Editing a minibinder against a Paraglaciecola cysteine hydrolase

Target, an isochorismatase family cysteine hydrolase from Paraglaciecola sp.: MNEENSALIVIDLQNDFTLKTGKAHACASQADTIIPKIDALIKTCELKNIDVIYFKTEWKNLLVKLLTKNSVKLGSYGAELDSRLTSDNKSIFVLNNKNIFSDKHFMEYLQQHKITNLYLSGLAVEYCINTSFREAQKLKMKTNIVSDLVISYKCTDLEPLLGEFFPTDSLILSTNLVK

Starting binder, 65 residues: SQSEMAKIVKDLQADYAKTKDPEESLKHMKARYPDLTDEDLQILRVAVENPDVSQHELIEKLMSL

Modelled complex:
């Protein structure tokens, strides 16, 4: 009877985005602080049978591959999930078109698992988190941003950035997500 | 191939140095390389408009498309 199921969505925590040495690094200092907190929440979610779903970016367009110097290339260390995410047996989908709902397999997974509530975490606030939240609103999918578990691409201060992008009632602290 | 795309980027940069107009240069690239998609042209526009930015900033602008 967990009839209305929730999922934690972990977006783009790949080495090329999270590490200072990554080809497409976002804010490594935020990542260093926040990834261990995401890992802790993931473990709690697994104990409580809350789905944890990972997205990895794979660039498809040849010009994007060229201009990003093959960042997050399939099979590379840069494409691997950050090793500070310690959970086994990950459910992984490929992030297409900058929002998570563009993947038909993900949409089928949501239907099959009766997932009606999404909690977004990972990177980046300005890009795929923002576009995925906006698409969720269009689809009328109940979605919250886990406000203490998101990372800026530009190293912008998170509190004002989140206020700029998201309604206050869409933000939830990780401690309030799981009792 | 990426080598073919690298040539297209270089041609665009050379054309833009003459036209000083991204729209005119993108028209020239589409005429010269008719298989370029609208997506390709959007990406090429980012590249020609941002010739001196860091790779970090370039990736940011590509993610904004």
């Amino acid at each position: 009877m967990n009839e209305e199921n929730s999922a934690l969505i972990v977006i783009d925590l790949q080495n090329d985005f999270t590490l200072k040495t990554g080809k497409a690094h976002a804010c490594a200092s935020q990542a260093d602080t926040i990834i261990p907190k995401i890992d802790a929440l993931i473990k709690t979610c697994e104990l409580k049978n809350i789905d944890v779903i990972y997205f990895k970016t794979e660039w498809k367009n040849l010009l994007v591959k060229l201009l990003t110097k093959n960042s997050v290339k399939l099979g590379s260390y840069g494409a691997e999930l950050d090793s500070r995410l310690t959970s086994d047996n990950k459910s992984i989908f490929v992030l297409n078109n900058k929002n998570i709902f563009s993947d038909k397999h993900f949409m089928e997974y949501l239907q099959q698992h009766k997932i009606t509530n999404l909690y977004l975490s990972g990177l980046a606030v300005e890009y795929c988190i923002n576009t995925s939240f906006r698409e969720a609103q269009k689809l009328k999918m109940k979605t919250n941003i886990v406000s203490d578990l998101v990372i800026s691409y530009k190293c912008t201060d998170l509190e004002p950035l989140l206020g700029e992008f998201f309604p206050t009632d869409s933000l939830i602290l990780s401690t309030n997500l799981v009792k | 191939s990426q080598s073919e795309m690298a040539k297209i980027v270089k041609d665009l940069q050379a054309d833009y140095a003459k036209t000083k107009d991204p729209e005119e240069s993108l028209k020239h690239m589409k005429a010269r390389y008719p298989d370029l998609t609208d997506e390709d042209l959007q990406i090429l526009r980012v590249a020609v408009e941002n010739p001196d930015v860091s790779q970090h900033e370039l990736i940011e602008k590509l993610m904004s498309l």

The site had two neighboring parts. The binder's first and third helices lay against a hydrophobic target helix carrying L62, L63, V64, L66 and L67. Its fourth helix ran past target loops bearing A24, H25, Y127 and Y153, and its tail reached target K98. All structures and binding outcomes here were computed, and none was measured. Each design was made from the baseline, the best binder up to that point.

The A47->W + M63->K variant, set against the starting binder, was predicted to bind more strongly. W47, on the third helix, kept alanine's contact with target L67 using a much larger side chain. On the fourth helix, M63 had rested against target Y127 and Y153. K63 instead formed a salt bridge with target D12, hydrogen bonded to T57, lay along W59, N96 and N97, and made a backbone hydrogen bond with K98. A long chain with a positive tip seemed well suited to this polar pocket, though the two edits were not separated. Both entered the baseline.

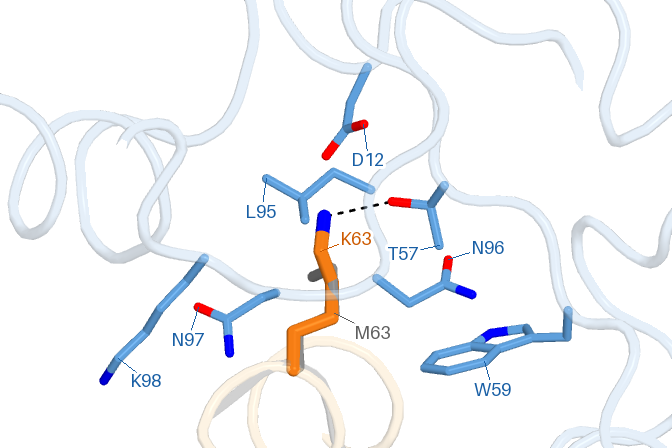
M63->K near target D12, T57 and W59, with the old binder overlaid on the new pose, the old side chain gray, the new one orange and target residues blue. Only one of the repeated predictions is pictured each time, with dashes for its possible hydrogen bonds; some don't hold up in repeat predictions, and the text doesn't count them.

The predicted affinity conferred by D40->E + Q55->H + E57->A + I59->A trailed the baseline's by a wide margin. H55 lacked glutamine's hydrogen bond to the target T68 backbone. A59 touched target W59 but gave up isoleucine's contacts with F17 and T68, probably leaving a hydrophobic hollow underfilled. E40 and A57 kept their neighbors, while binder K63 lost its hold on target N96 through K98.

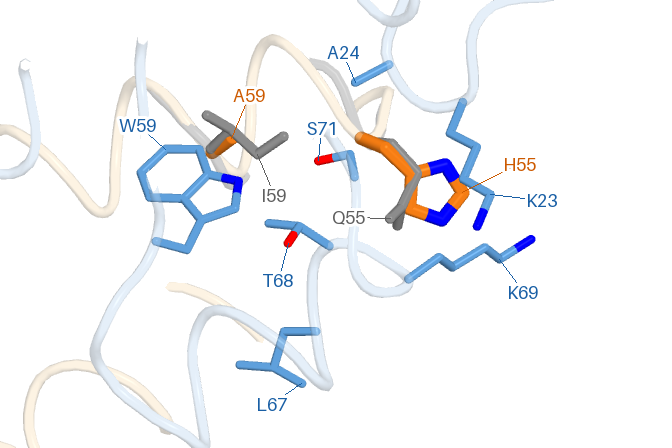
Q55->H and I59->A near target A24, W59, T68 and K69.

The binder with P22->V + M29->I + D40->E + Q55->R was expected to bind more avidly than the baseline. R55, on the fourth helix, traded glutamine's hydrogen bond to the target T68 backbone for one to the K23 backbone, and stretched along A24, T68 and K69. Arginine's reach may have helped it span these loops. E40 stayed against target L63, and binder I59 gained target W59. Positions 22 and 29, on the second helix, made no lasting target contact, so any contribution was presumably indirect. All four edits were carried forward.

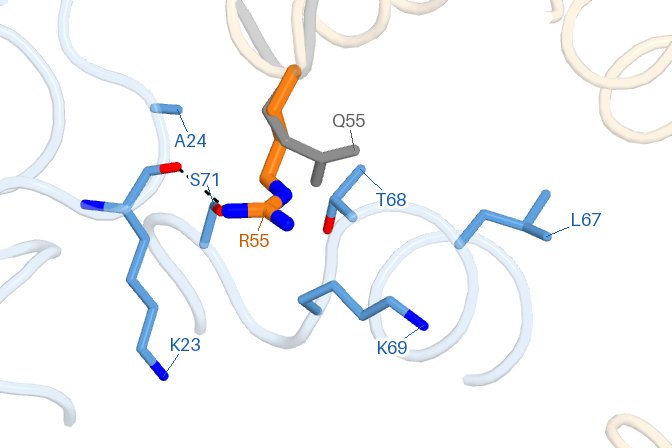
Q55->R near target K23, A24, T68 and K69.

When S1->G + H56->F was applied, predicted binding stayed about the same. F56 lost histidine's hydrogen bond to the target A24 backbone but kept F17, A26 and Y153 and added L123, A124 and Y127. The extra nonpolar contact may have offset the lost bond. Position 1 only grazed the target either way. The baseline was retained.

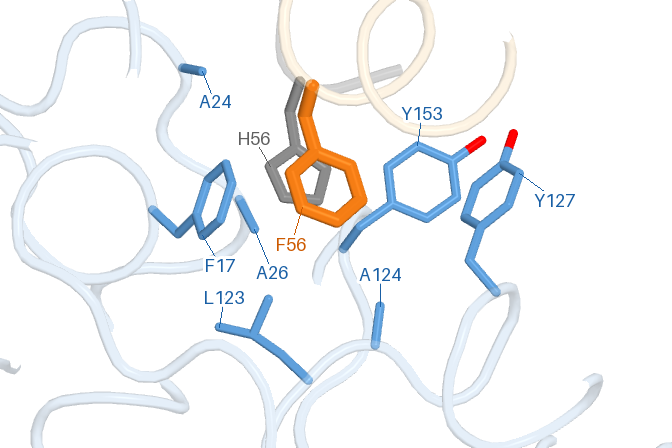
H56->F among target F17, A24, L123, Y127 and Y153.

The K61->I + K63->Q variant was modeled as a far weaker binder than the baseline. Q63 still hydrogen bonded to target T57 and found the L95 backbone, but it lost the D12 salt bridge and the contacts with N96 through K98. Binder K61 had only brushed target Y127, so the loss of charge at 63 seemed the likelier cause.

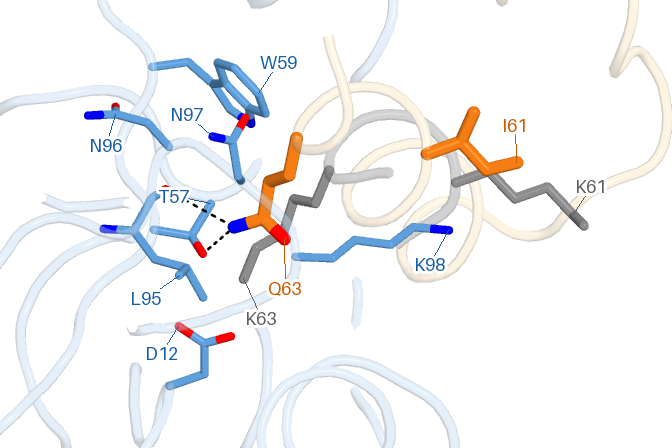
K63->Q and K61->I, with target D12, T57, L95 and K98.

The computed affinity conferred by L44->M + R55->D + L58->F + L62->M fell far below the baseline's. D55 made a salt bridge with target K69 but no longer reached the K23 backbone or T68. M44 and M62 kept their partners, target L63 and W59, and F58 pressed more closely on L67 and T68. The new contacts evidently did not make up for what was lost.

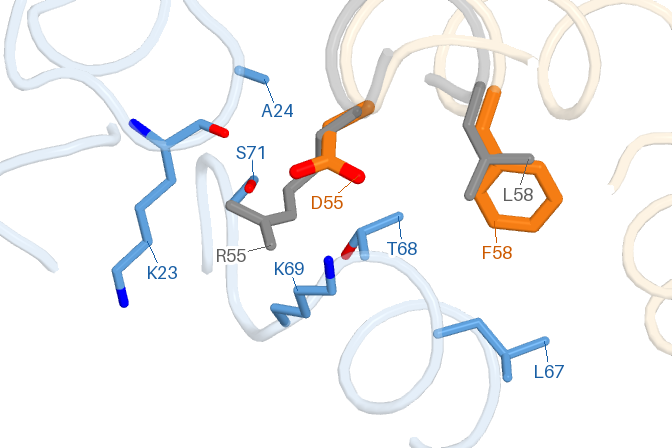
R55->D and L58->F near target K23, L67, T68 and K69.

The binder with E40->Q + L62->I was predicted to bind about as avidly as the baseline. Q40 lay against target L63 as glutamate had, suggesting that charge mattered little there. I62 kept target W59 and added V64, a conservative hydrophobic exchange. Neither edit was kept.

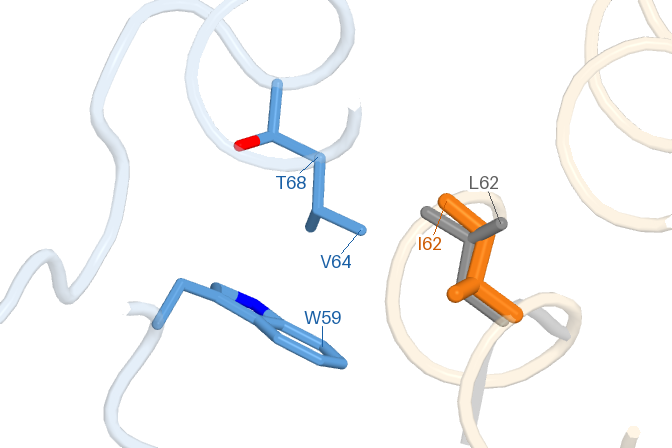
L62->I beside target W59, V64 and T68.

When E40->D + W47->F + R55->Q + K63->M was applied, predicted binding weakened greatly. Three of these edits restored starting residues, and the pose shifted. M63 left target D12 and returned to Y127 and Y153, Q55 lost the K23 backbone, and D40 regained a hydrogen bond to N61. F47 still touched target L67, but binder V9 came away from L66 and L67. The shift suggested that the replaced residues had together helped seat the binder.

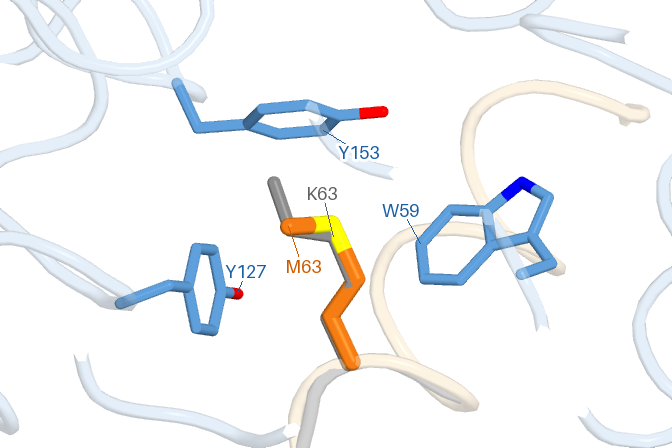
K63->M with target W59, Y127 and Y153, the old binder overlaid on the new pose.

The E40->S + I59->K variant was predicted to be a much weaker binder than the baseline. It could not be placed reliably on the target, so its contacts were unknown. I59 had sat among target F17, W59 and T68, where burying a charge would probably be costly, although shortening E40 beside target L63 could also have contributed.

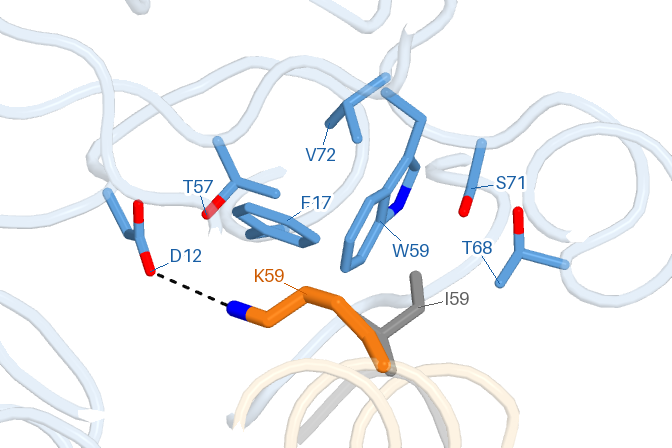
I59->K with target F17, W59 and T68.

The expected affinity conferred by I59->L + S64->Y trailed the baseline's. L59 kept target F17 and T68 but exchanged W59 for V72, and binder L62 and K63 also lost target W59. Y64 lay against target K98 and T131 without serine's hydrogen bond to K98. Either the altered branching at 59 or the bulk at 64 could have been responsible.

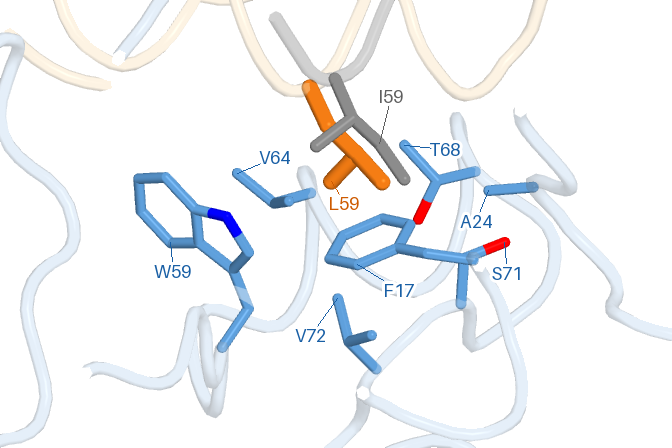
I59->L among target F17, W59, T68 and V72.

The binder with I59->M + E60->L was expected to bind about as well as the baseline. M59 held target F17 and W59 while losing T68. L60 removed a negative charge close to target D12 and added Y153 to its Y127 contact. Both edits may have been neutral, or one may have offset the other. The baseline stood.

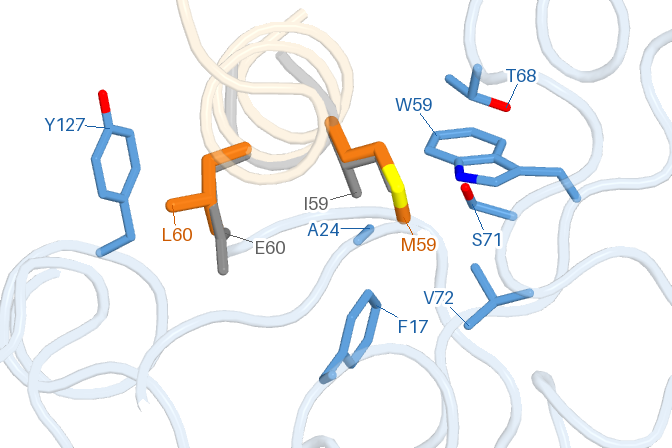
I59->M and E60->L near target F17, W59 and Y127.

When V9->K + L65->Y was applied, computed binding weakened. K9, on the first helix, still touched target L66 and L67, but put a charge beside leucines that probably suited valine better. Y65 lost the tail's faint contact with target N97. Binder I59 also slipped off target W59, and K63 lost its backbone bond to K98.

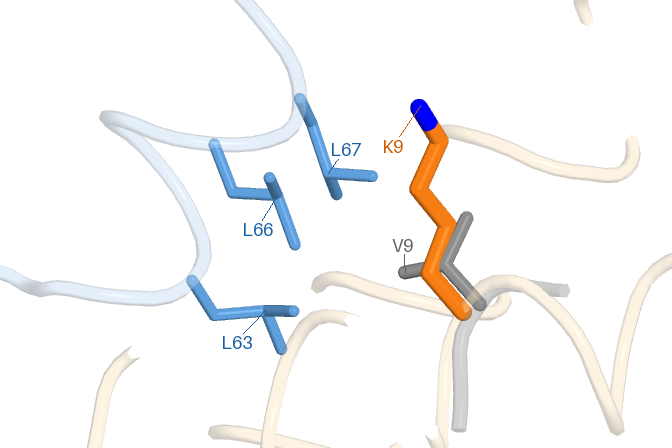
V9->K beside target L63, L66 and L67.

The E39->K + R55->D + E60->L + L65->Y variant was modeled as a weaker binder than the baseline. D55 again paired with target K69 at the expense of K23 and T68, and L60 again met Y127 and Y153. K39 and Y65 stayed clear of the target, where their predecessors had made only glancing contact. Since E60->L had been tolerated alongside I59->M, suspicion fell more on R55->D and L65->Y.

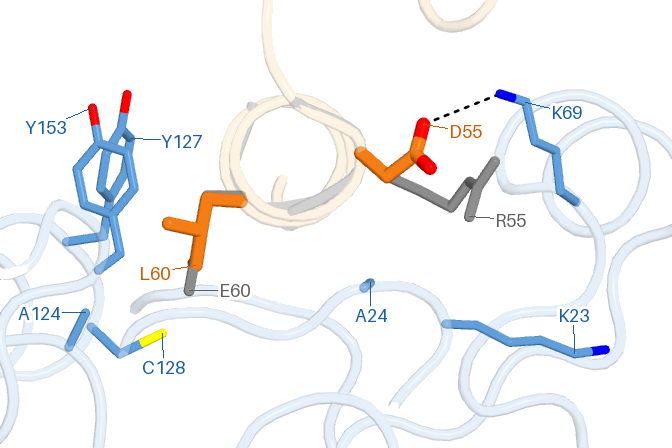
R55->D and E60->L near target K23, K69, Y127 and Y153.

The predicted affinity conferred by S1->E + I43->V + E57->D + L58->A lay far below the baseline's. No dependable complex emerged. In the baseline, I43 had covered target L63 and V64, E57 had hydrogen bonded to Y153, and L58 had skimmed L67 and T68. Shortening all three may have loosened the interface or the binder's own core.

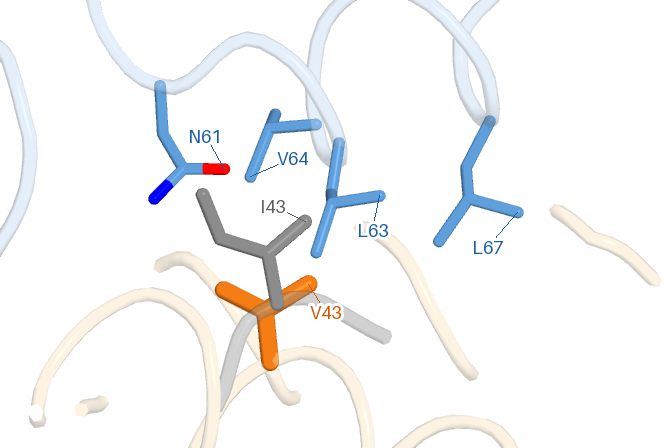
I43->V with target N61, L63, V64 and L67.

The binder with A6->I + E40->D + R55->E + E57->D was expected to bind much less avidly than the baseline. E55 formed a salt bridge with target K69 but lost K23, A24 and T68. I6 met target L66, D40 hydrogen bonded to N61, and D57 to Y127 and Y153. Meanwhile binder I43 left target L63, and binder L62 left target W59. The added polar bonds apparently could not replace arginine's span and this hydrophobic packing.

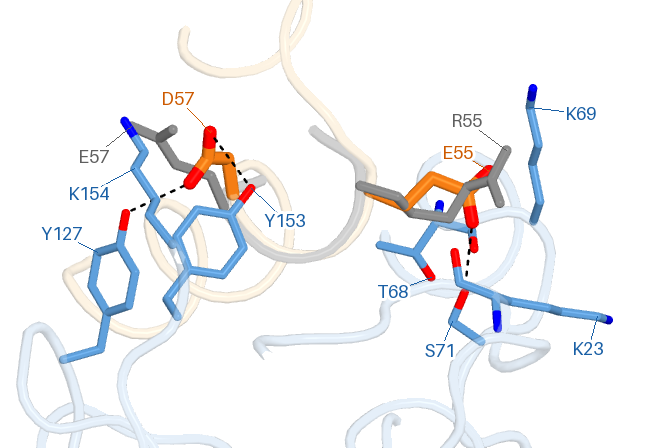
R55->E and E57->D near target K23, K69, Y127 and Y153.

When L44->E + E60->R was applied, predicted binding dropped sharply. The model gave no trustworthy arrangement. R60 might have been expected to complement target D12, but it was bulky for a position against Y127, and E44 put a charge where leucine had covered target L63. Their effects could not be separated.

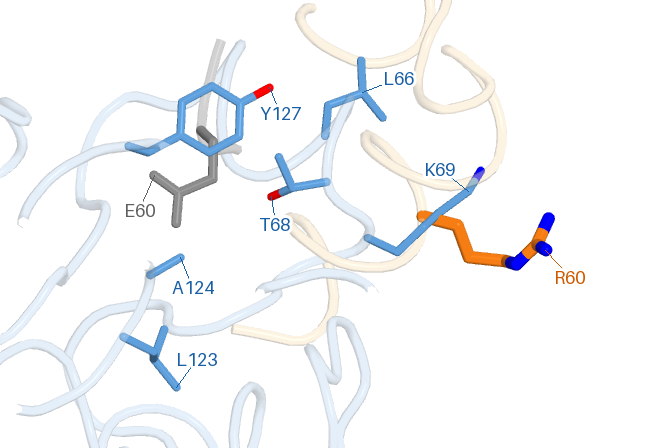
E60->R with target L123, A124 and Y127, the variant overlaid on the baseline pose.

The L44->R + W47->L + R55->Y + K63->Y variant was predicted to be a far weaker binder than the baseline. Its position on the target was uncertain. The edits charged the contact with target L63, shrank the side chain over L67, and replaced the residues that had bonded to K23 and D12, so several explanations were plausible.

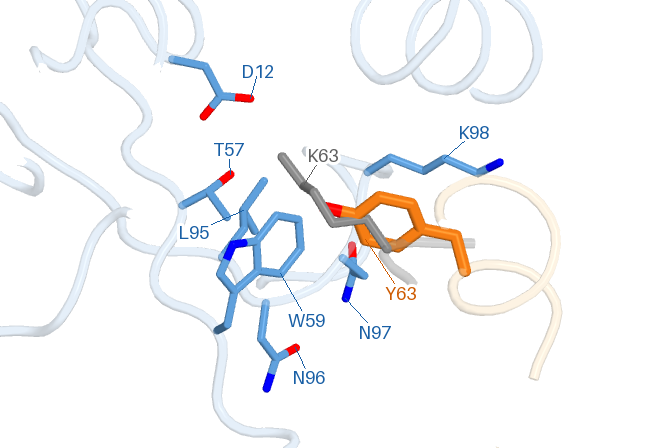
K63->Y with target D12, T57, W59 and K98.

The computed affinity conferred by I59->D + K63->Q fell well short of the baseline's. Again no reliable pose was found. Aspartate introduced a charge where isoleucine had met target F17 and W59, and glutamine could not supply the salt bridge to D12. Both changes were probably unfavorable.

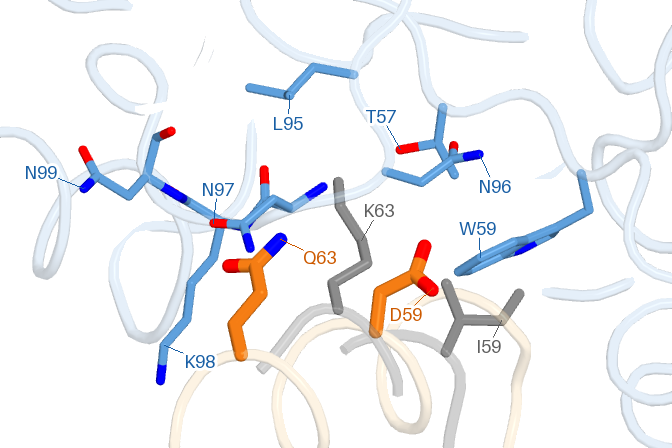
K63->Q and I59->D with target T57, W59, L95 and K98, the variant overlaid on the baseline pose.

The best binder overall was the third design, carrying P22->V + M29->I + D40->E + A47->W + Q55->R + M63->K. It was predicted to bind far better than the starting binder, with a confidently modeled interface.

Final sequence: SQSEMAKIVKDLQADYAKTKDVEESLKHIKARYPDLTDEELQILRVWVENPDVSRHELIEKLKSL

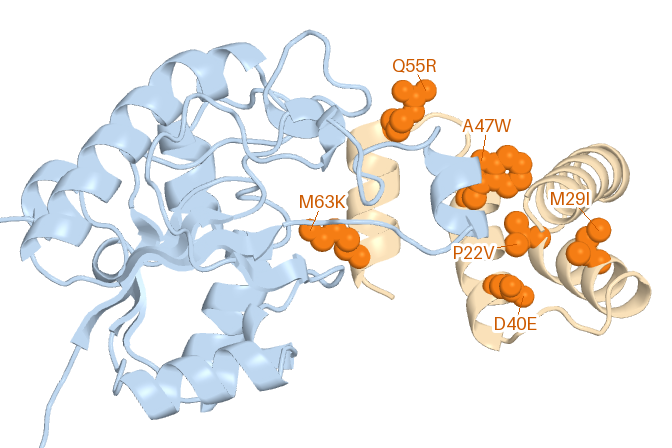
The whole final complex, with the target pale blue, the binder pale orange and side chains that differ from the start as orange spheres.

Because the edits came in groups, preferences at single positions remained inferences. The predictions favored a hydrophobic face, made of binder M5, V9, I43, L44 and W47, against target L63, V64, L66 and L67. On the fourth helix they favored lysine at 63 to reach target D12 and T57, and arginine at 55 to span from the K23 backbone to T68 and K69. Binder position 59 suited a sizable nonpolar side chain touching both target F17 and W59, either isoleucine or, alongside E60->L, methionine. Position 56 accepted histidine or phenylalanine, 62 leucine or isoleucine, and 40 glutamate or glutamine. Binder E57 and S64 supplied hydrogen bonds to target Y153 and K98.

The predictions disfavored designs with a charge at binder 9, 44 or 59, alanine at 59, an uncharged residue at 63, or tyrosine at 64 or 65. They also disfavored those with an acid at 55, even though it made a salt bridge with target K69.